# Fitting a nanobody to the helices of uL29

How do you cover a greasy patch when it is studded with charges? At this site on the large ribosomal subunit protein uL29, from the Patescibacteria group, helices display leucines and alanines among lysines, arginines and a few acids. A binder has to bury the hydrocarbon while leaving each charge with water or a partner.

Here is the target: MAKKINLETHTPEDLQKLVSDKREELRQLRFSVAGSKNRNVKLASTLRKAIARALTELNTRKNPSKAQDK

And here is our starting binder, a nanobody of 122 residues: QVQLVESGGGLVQAGGSLRLSCAASGRTSSIDSMAWFRRAPGKEREFVAAIILLVGVTYYTDSVKGRFTISRDHAKNTVSLQMNSLRPEDTAVYYCAAANRGLRAVLNPDSWGQGTRVTVSA

Predicted starting complex, target first:
């Protein structure tokens, strides 16, 4: 009955929200005057990597037969 | 709302290693990312490393890249900072931080721990 709070639990909705949120963070990064240009490039790269990993996981769940040759 | 407890600080010689841990408790369901910051004496708190918990993607400040590794323990609500090749300039109080949105932990964390002292002697 206790509600397990698990930072590792993710649903397709969680992954889709991550993608949407990180795309918005990328847009907002272009307006930031704080931090160095080098830091902003590395932050943008980090955000794109997170989006890519989330999209890959979503695709794997939608097409499980693609991961199995059966 | 979220409580963060750091551990693993101490005294170590230059070139040595130390592993910090941060345990999150309380209202942890909305934590999106966790990070480590540090404050050296007489300096402002500075960002060290962050991890986006859902996908495990990491980000490091340049001065620690290659020497420090942030990781998560999915069996526990914890993150760790493995610090290798320590230098005297790494001496600081290290703070764990958490945020409800990804890399916001880098810029404006929502929660902070009390800190754990790390001293690196020459």
């Amino acid at each position: 009955m206790a509600k397990k709070i698990n930072l590792e639990t993710h649903t397709p909705e969680d992954l889709q929200k991550l993608v949407s949120d990180k795309r918005e963070e990328l847009r907002q990064l272009r307006f930031s005057v704080a931090g160095s240009k080098n830091r902003n490039v590395k932050l943008a790269s980090t955000l794109r990597k997170a989006i890519a990993r989330a999209l890959t996981e979503l695709n794997t769940r939608k097409n499980p037969s693609k991961a199995q040759d059966k | 709302q979220v409580q963060l407890v750091e551990s693993g600080g101490g005294l170590v010689q230059a070139g040595g290693s130390l592993r910090l841990s941060c345990a999150a408790s309380g209202r942890t369901s909305s934590i999106d990312s966790m990070a480590w910051f540090r404050r050296a004496p007489g300096k402002e708190r500075e960002f060290v490393a962050a991890i986006i918990l859902l996908v495990g993607v990491t980000y490091y400040t340049d001065s620690v890249k290659g020497r420090f590794t942030i990781s998560r323990d999915h069996a526990k609500n914890t993150v760790s900072l493995q610090m290798n090749s320590l230098r005297p300039e790494d001496t600081a109080v290290y703070y764990c931080a958490a945020a409800n949105r990804g890399l916001r932990a880098v810029l404006n964390p929502d929660s902070w721990g009390q800190g754990t002292r790390v001293t690196v002697s020459a």

Numbering runs sequentially along each chain and follows no antibody scheme; CDR1, CDR2 and CDR3 are the nanobody's binding loops. Every verdict on binding, like every structure, comes from computation rather than measurement. In each round, the swaps are made in the binder, starting from the best design so far.

## Round 1: V57T and Y59G

We begin in CDR2, where V57 rests against the target's K49 and A50, and Y59 against its K42 and L43. Predicted binding strength for the V57T, Y59G variant is lower than for the starting design, which we keep.

T57 holds the same neighbours, but G59 only grazes target T46. The binder shifts, and its L103 leaves target L43 and T46. Losing the tyrosine ring is a plausible cause, though the swaps are not separated.

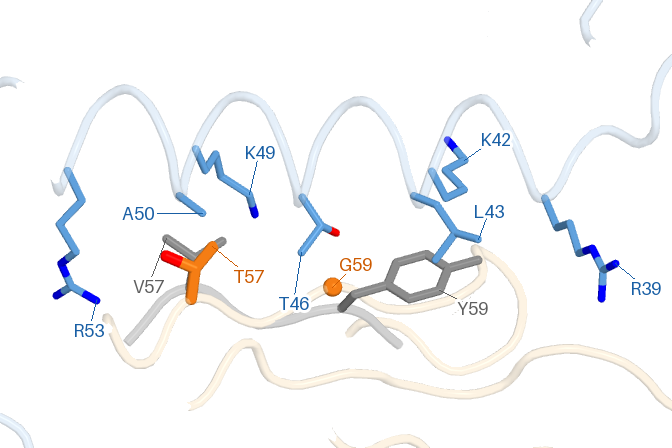
V57T and Y59G, with old side chains in gray, new ones in orange and target residues, including K42, L43, K49 and A50, in blue. Throughout, dashed lines are the polar contacts of just the one model drawn; the description keeps to bonds found in a majority of the models.

## Round 2: R101S and L107K

Over in CDR3, R101 just brushes the target's K22, E25 and Q28, while L107 has no lasting contact. The binder bearing R101S and L107K is predicted to stick better than the starting design, so both swaps go forward.

S101 settles against target E25, which also gains a hydrogen bond from the backbone of binder G102. K107 skims target L29 and L43, while binder L103 loses L43 and T46. Perhaps the small serine lets the backbone approach the glutamate, or lysine suits an exposed spot better than leucine.

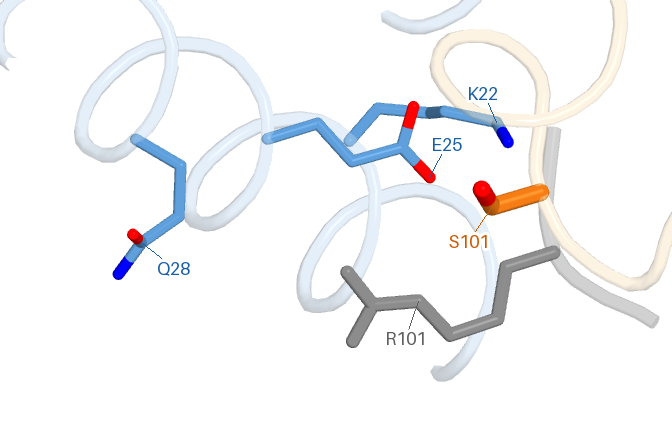
R101S beside the target's K22, E25 and Q28.

## Round 3: L53Y and V106L

L53 in CDR2 makes glancing contact with target L7, and V106 in CDR3 leans on target L43. Following L53Y and V106L, the binder is expected to bind much more weakly, and we keep neither.

The variant has no reliable placement on the target, so contacts cannot explain the loss. Both side chains grow, which makes crowding a possibility.

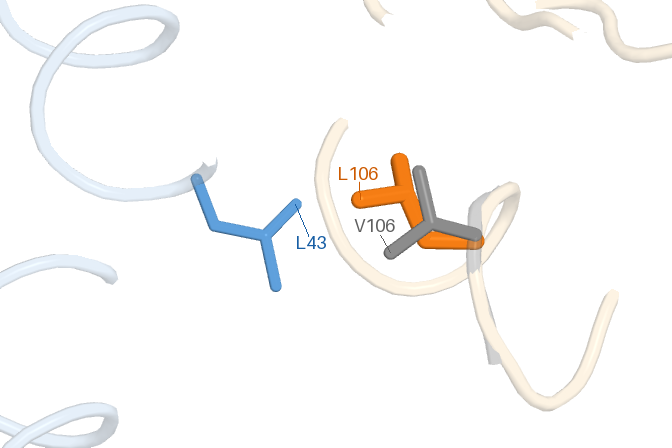
V106L near target L43, with the variant laid onto the earlier design's pose.

## Round 4: L54G and K107F

L54 in CDR2 nestles among the target's H10, D14, L15 and L18, whereas K107 only skims its L29 and L43. My reading of the prediction is that L54G with K107F greatly weakens binding, so the round 2 design stays.

No dependable complex emerges. Glycine has no side chain to fill the leucine's place, which I suspect is costly, although the phenylalanine may contribute.

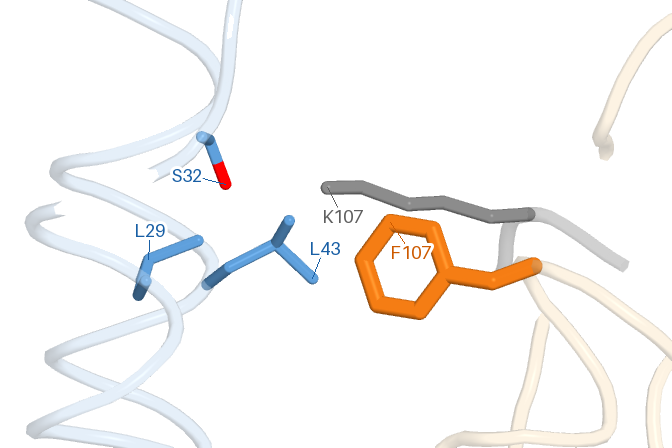
K107F overlaid on the earlier pose, near target L29, S32 and L43.

## Round 5: L53F and G102K

L53 lies at the fringe of target L7, and G102 in CDR3 offers its backbone to target E25. Computed binding strength for the L53F, G102K variant is far lower than for the best design so far, and both swaps are dropped.

Where this binder would sit is uncertain. The new lysine might be repelled by target K22, or the ring at 53 might fit poorly.

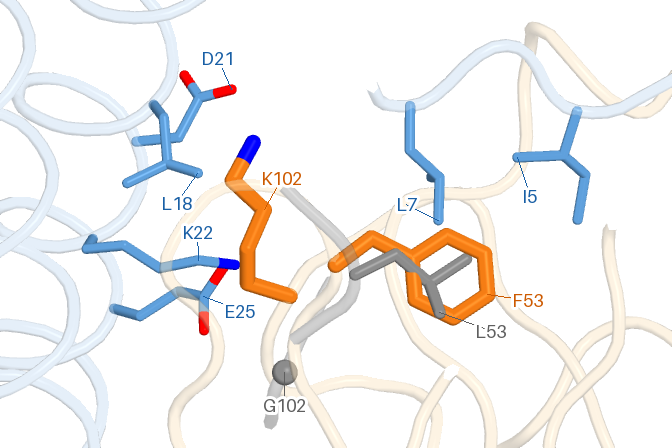
G102K and L53F laid onto the earlier pose, with target residues including L7, K22 and E25.

## Round 6: V57I and A99G

V57 now lies against the target's T46, K49, A50 and R53, while A99 in CDR3 makes no consistent contact. The binder bearing V57I and A99G is modelled as sticking far worse than the best design so far, so we set it aside.

There are no trustworthy contacts to inspect. An extra carbon could crowd the helix, and an extra glycine could loosen CDR3.

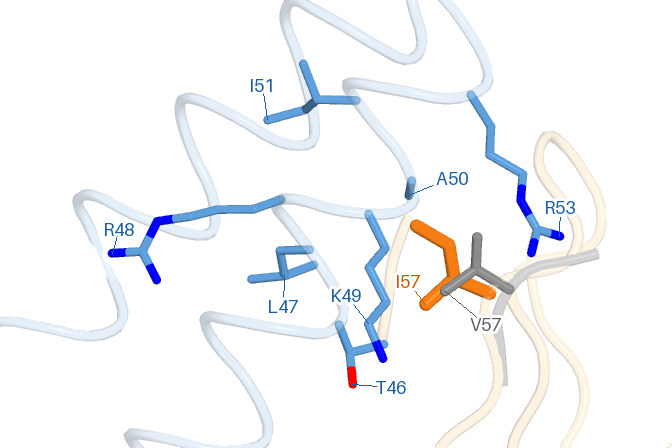
V57I superimposed on the earlier pose, facing target T46, K49, A50 and R53.

## Round 7: I52W and L54G

Both positions belong to CDR2: I52 touches target K22, and L54 meets target H10, D14, L15 and L18. Following I52W and L54G, predicted binding is much weaker, and neither swap is kept.

The variant finds no convincing orientation. Both pairs containing L54G have now fared badly, which suggests that the leucine matters, though a bulky tryptophan could be disruptive by itself.

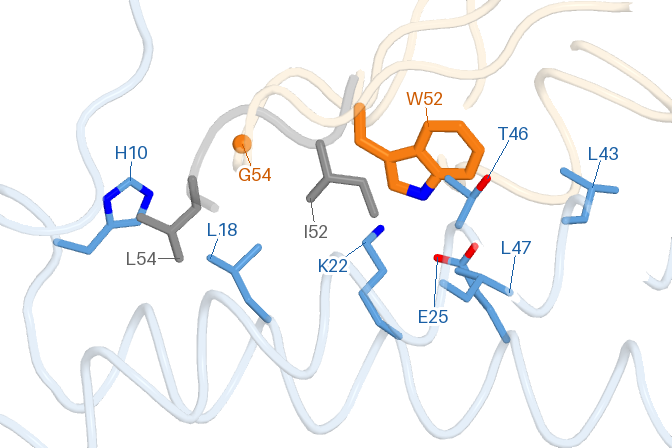
I52W and L54G with target residues including H10, L18, K22 and E25.

## Round 8: I31L and G102H

I31 in CDR1 has no regular partner on the target, and G102 has its backbone bond to target E25. My guess from the modelling is that I31L with G102H weakens binding, so we stay with the round 2 design.

L31 remains out of contact. H102 keeps the bond and reaches target K22, T46 and L47, but the binder moves, and CDR2 loses contacts with target L15, A54 and R53. The gain in one loop seems to come at the other's expense.

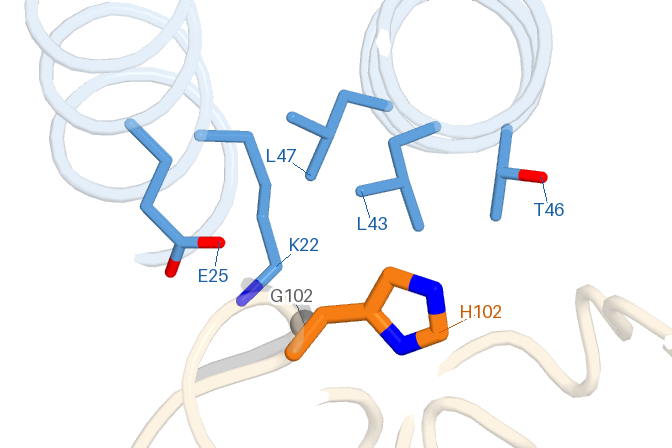
G102H among the target's K22, E25, L43, T46 and L47.

## Round 9: M34V and L54T

M34 in CDR1 does not steadily engage the target, while L54 occupies the patch around target L15 and L18. Predicted binding strength for the M34V, L54T variant is far below that of the best design so far, which stands.

The bound arrangement is unresolved. Threonine is shorter and more polar than leucine, so it probably covers that patch poorly; M34V might also disturb the loop's support.

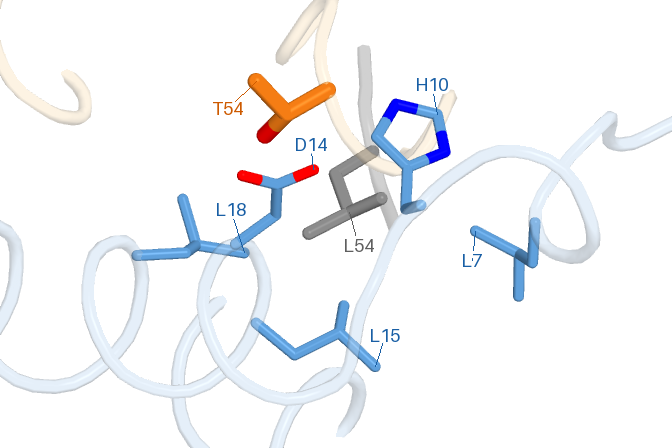
L54T beside target L7, H10, D14, L15 and L18.

## Round 10: I31M and L53Y

I31 has no persistent contact, and L53 only brushes target L7. The binder bearing I31M and L53Y is predicted to stick far worse than the best design so far, and we leave it behind.

Again the structure is too uncertain to interpret. Still, all three variants with an aromatic residue at 53 have fallen sharply, each with a different companion swap, so I infer that a ring is unwelcome there.

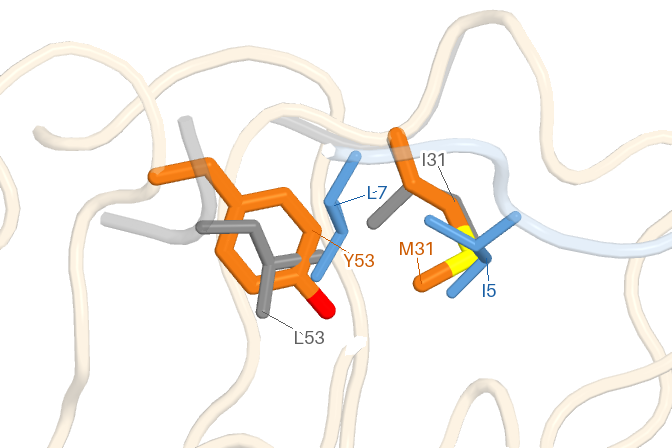
L53Y and I31M placed on the earlier pose, with target I5 and L7.

## Round 11: I52V and S101A

I52 rests on target K22, and S101 on target E25, about a helical turn away. Following I52V and S101A, this binder is computed to bind much more weakly, so both are discarded.

No reliable docking remains to tell us why. Each swap removes just one heavy atom, which hints that the fit around these two target residues is sensitive.

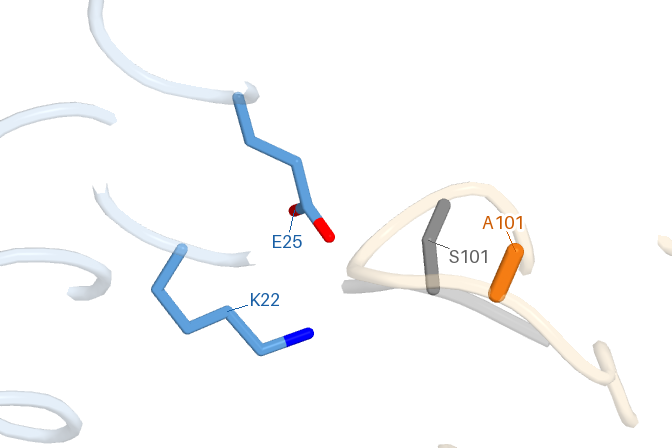
S101A overlaid on the earlier pose, next to target K22 and E25.

## Round 12: V57E and L103G

V57 meets target T46, K49, A50 and R53. In CDR3, L103 lies against target E25 and hydrogen-bonds to it through the backbone. I take from the prediction that V57E with L103G greatly weakens binding, and neither goes forward.

You might expect glutamate to pair with the nearby positive charges, but no credible complex appears. Burying a charge near target A50 could be expensive, as could replacing a leucine with flexible glycine.

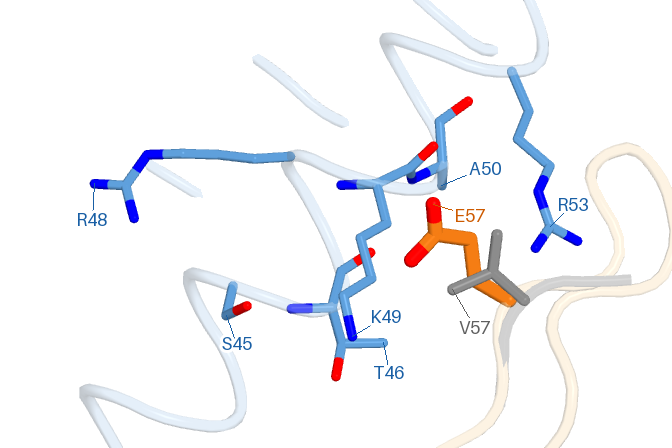
V57E laid onto the earlier pose, near target T46, K49, A50 and R53.

## Round 13: N100S and G102F

Within CDR3, N100 has no stable target contact, and G102 contributes its backbone bond to target E25. Predicted binding strength for the N100S, G102F variant is far higher than for the best design so far. We carry both swaps forward.

F102 keeps the bond and lays its ring against target L43, T46 and L47. Binder L103 gains target L29 and L43, although V57 loses target T46. S100 stays out of contact. The ring probably buries a hydrophobic surface that suits it better than it suits histidine or lysine, but serine may also help shape the loop.

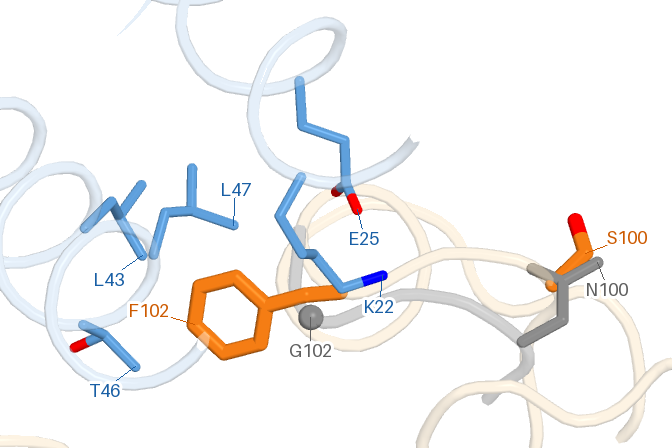
G102F and N100S with target K22, E25, L43, T46 and L47.

## Round 14: L103V and K107N

L103 now spans target E25, L29, L43 and L47, with its backbone bonded to E25; K107 lightly meets target L29 and L43. The binder bearing L103V and K107N is expected to stick about as well as the round 13 design, which we retain.

V103 gives up the three leucines but keeps both interactions with E25, and N107 grazes target R39 and L43. The backbone bond may matter more here than side-chain reach.

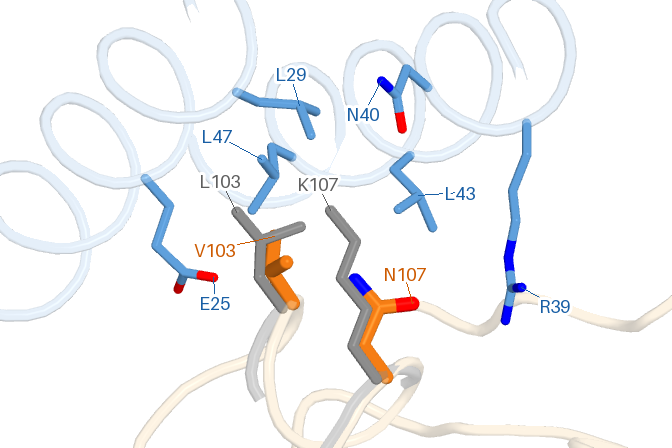
L103V and K107N near target E25, L29, R39, L43 and L47.

## Round 15: G56A and V57P

Back in CDR2, G56 scarcely reaches target R53, and V57 sits on target K49, A50 and R53. Following G56A and V57P, the binder is predicted to bind about as strongly as before, so the swaps are not adopted.

The A56 backbone bonds to R53, and P57 meets target T46 and A50. Binder Y59 gains T46 too, while V55 loses target L18. These small gains and losses seem to cancel.

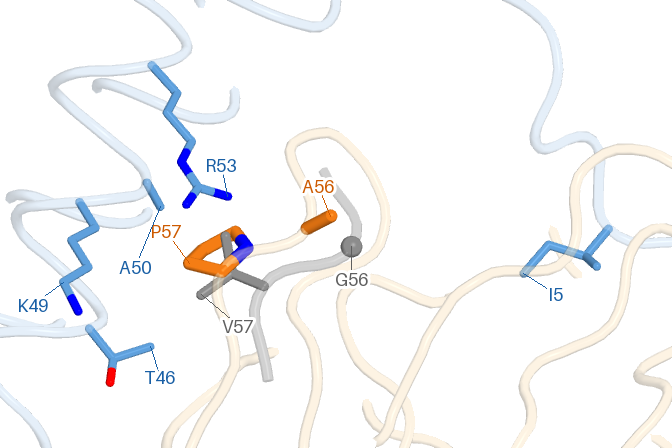
V57P and G56A facing target T46, K49, A50 and R53.

## Round 16: D32Y and V55D

D32 in CDR1 forms a salt bridge with target K22, close to the like charge of target E25. V55 in CDR2 touches target L18, A50, R53 and A54, and its backbone bonds to R53. My reading of the models is that D32Y with V55D greatly weakens binding; we keep neither.

Y32 meets target D21, while D55 keeps L18 and takes over the bridge to K22. The binder shifts, its I52 losing K22 and its L54 losing target D14 and L15. A relocated salt bridge apparently cannot repay the lost packing.

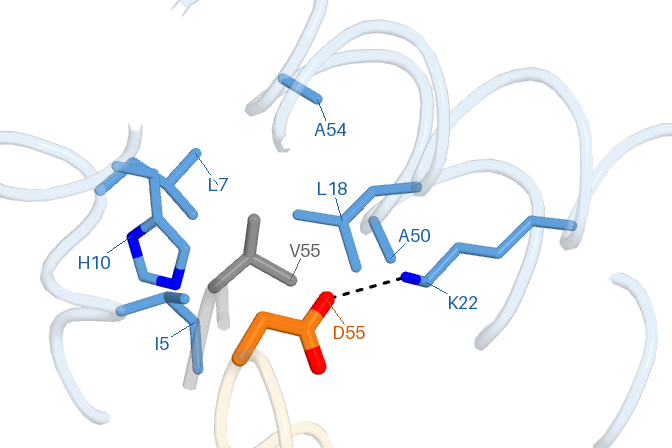
V55D among target residues including L18, K22, A50 and A54.

## Round 17: V57T and L103I

V57 contacts target K49, A50 and R53, and L103 covers target E25, L29, L43 and L47. Computed binding strength for the V57T, L103I variant is roughly level with the best design so far, which stays in place.

I103 preserves the leucine's contacts, and T57 trades R53 for target T46. New backbone bonds join binder G56 to target R53 and binder V106 to target R39. Threonine seems tolerable here, which points toward Y59G as the trouble in round 1, though the surrounding design differs.

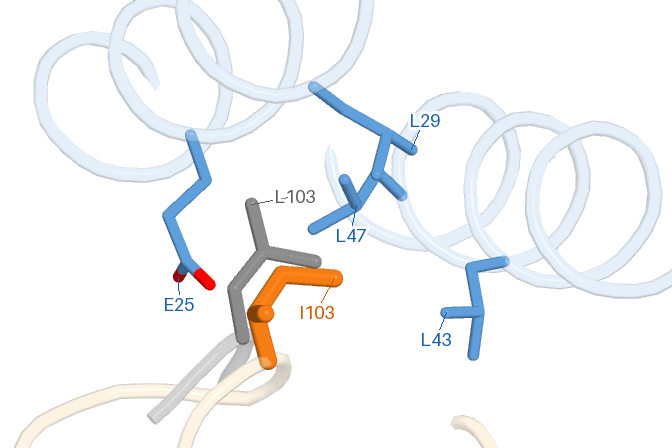
L103I against target E25, L29, L43 and L47.

## Round 18: T58S and S101N

T58 in CDR2 only skims target T46, and S101 rests on target E25. The binder bearing T58S and S101N is modelled as sticking about as well as the best design so far, so nothing changes hands.

Both new residues keep those contacts, while binder G56 bonds to target R53 and binder Y59 reaches T46. Modest polar exchanges appear acceptable at these positions.

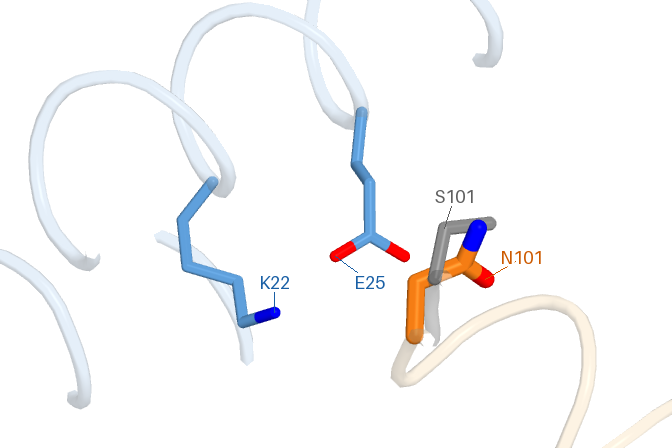
S101N beside target K22 and E25.

## Round 19: F102I and V106L

F102 covers target L43, T46 and L47 while bonding to target E25, and V106 also touches L43. Following F102I and V106L, the binder is predicted to bind far more weakly, and both swaps are dropped.

L106 still meets L43, but I102 retains only L47. Target E25 loses its backbone bonds from binder positions 102 and 103, along with its contact with S101. A branched isoleucine may be unable to replace the flat ring without distorting the loop, though V106L also appeared in round 3 and may share the blame.

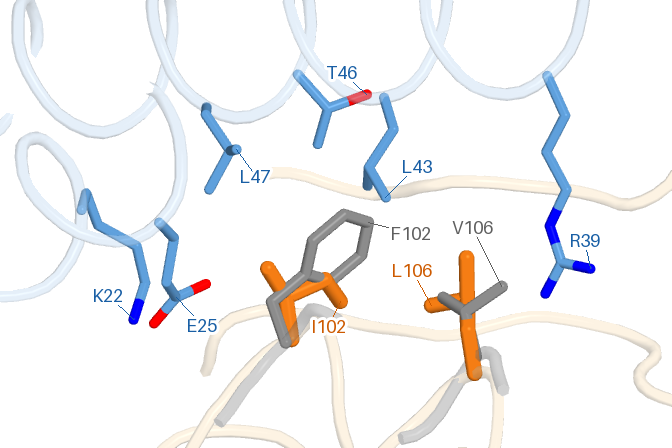
F102I and V106L with target residues including E25, L43, T46 and L47.

## What this target wants

The best design overall comes from round 13. It carries N100S, R101S, G102F and L107K, has a confidently modelled interface, and is predicted to bind far better than the start.

Here is its sequence: QVQLVESGGGLVQAGGSLRLSCAASGRTSSIDSMAWFRRAPGKEREFVAAIILLVGVTYYTDSVKGRFTISRDHAKNTVSLQMNSLRPEDTAVYYCAAASSFLRAVKNPDSWGQGTRVTVSA

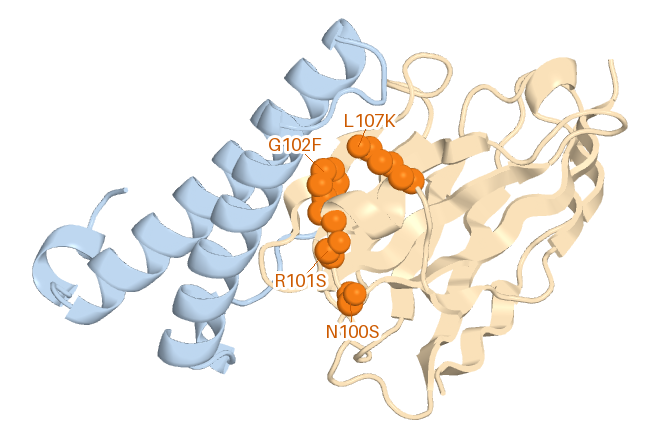
The whole final complex, with the target in pale blue, the binder in pale orange and side chains that differ from the start as orange spheres.

The predictions favor two hydrophobic footholds. In CDR2, L54 and V55 supply aliphatic side chains to the region around target L15, L18, A50 and A54, flanked by I52 on target K22 and Y59 on target K42 and L43. In CDR3, a nonpolar ring at 102 covers target L43, T46 and L47, supported by aliphatic residues at 103 and 106.

Around them, the favored design gives the charges partners. The backbone at 102 and 103 bonds to target E25, beside a small polar residue at 101. The V55 backbone bonds to target R53, and binder D32 and framework D62 pair with target K22 and K42.

There seems to be room for threonine or proline at 57, and valine or isoleucine at 103. Since every swap came with a companion, the warnings are inferences: the predictions disfavor rings at 53, resizing I52, shrinking L54 or Y59, acids at 55 or 57, and leucine at 106. Above all, they favor added nonpolar contact when it leaves the bonds to target E25 and the seating of CDR2 intact.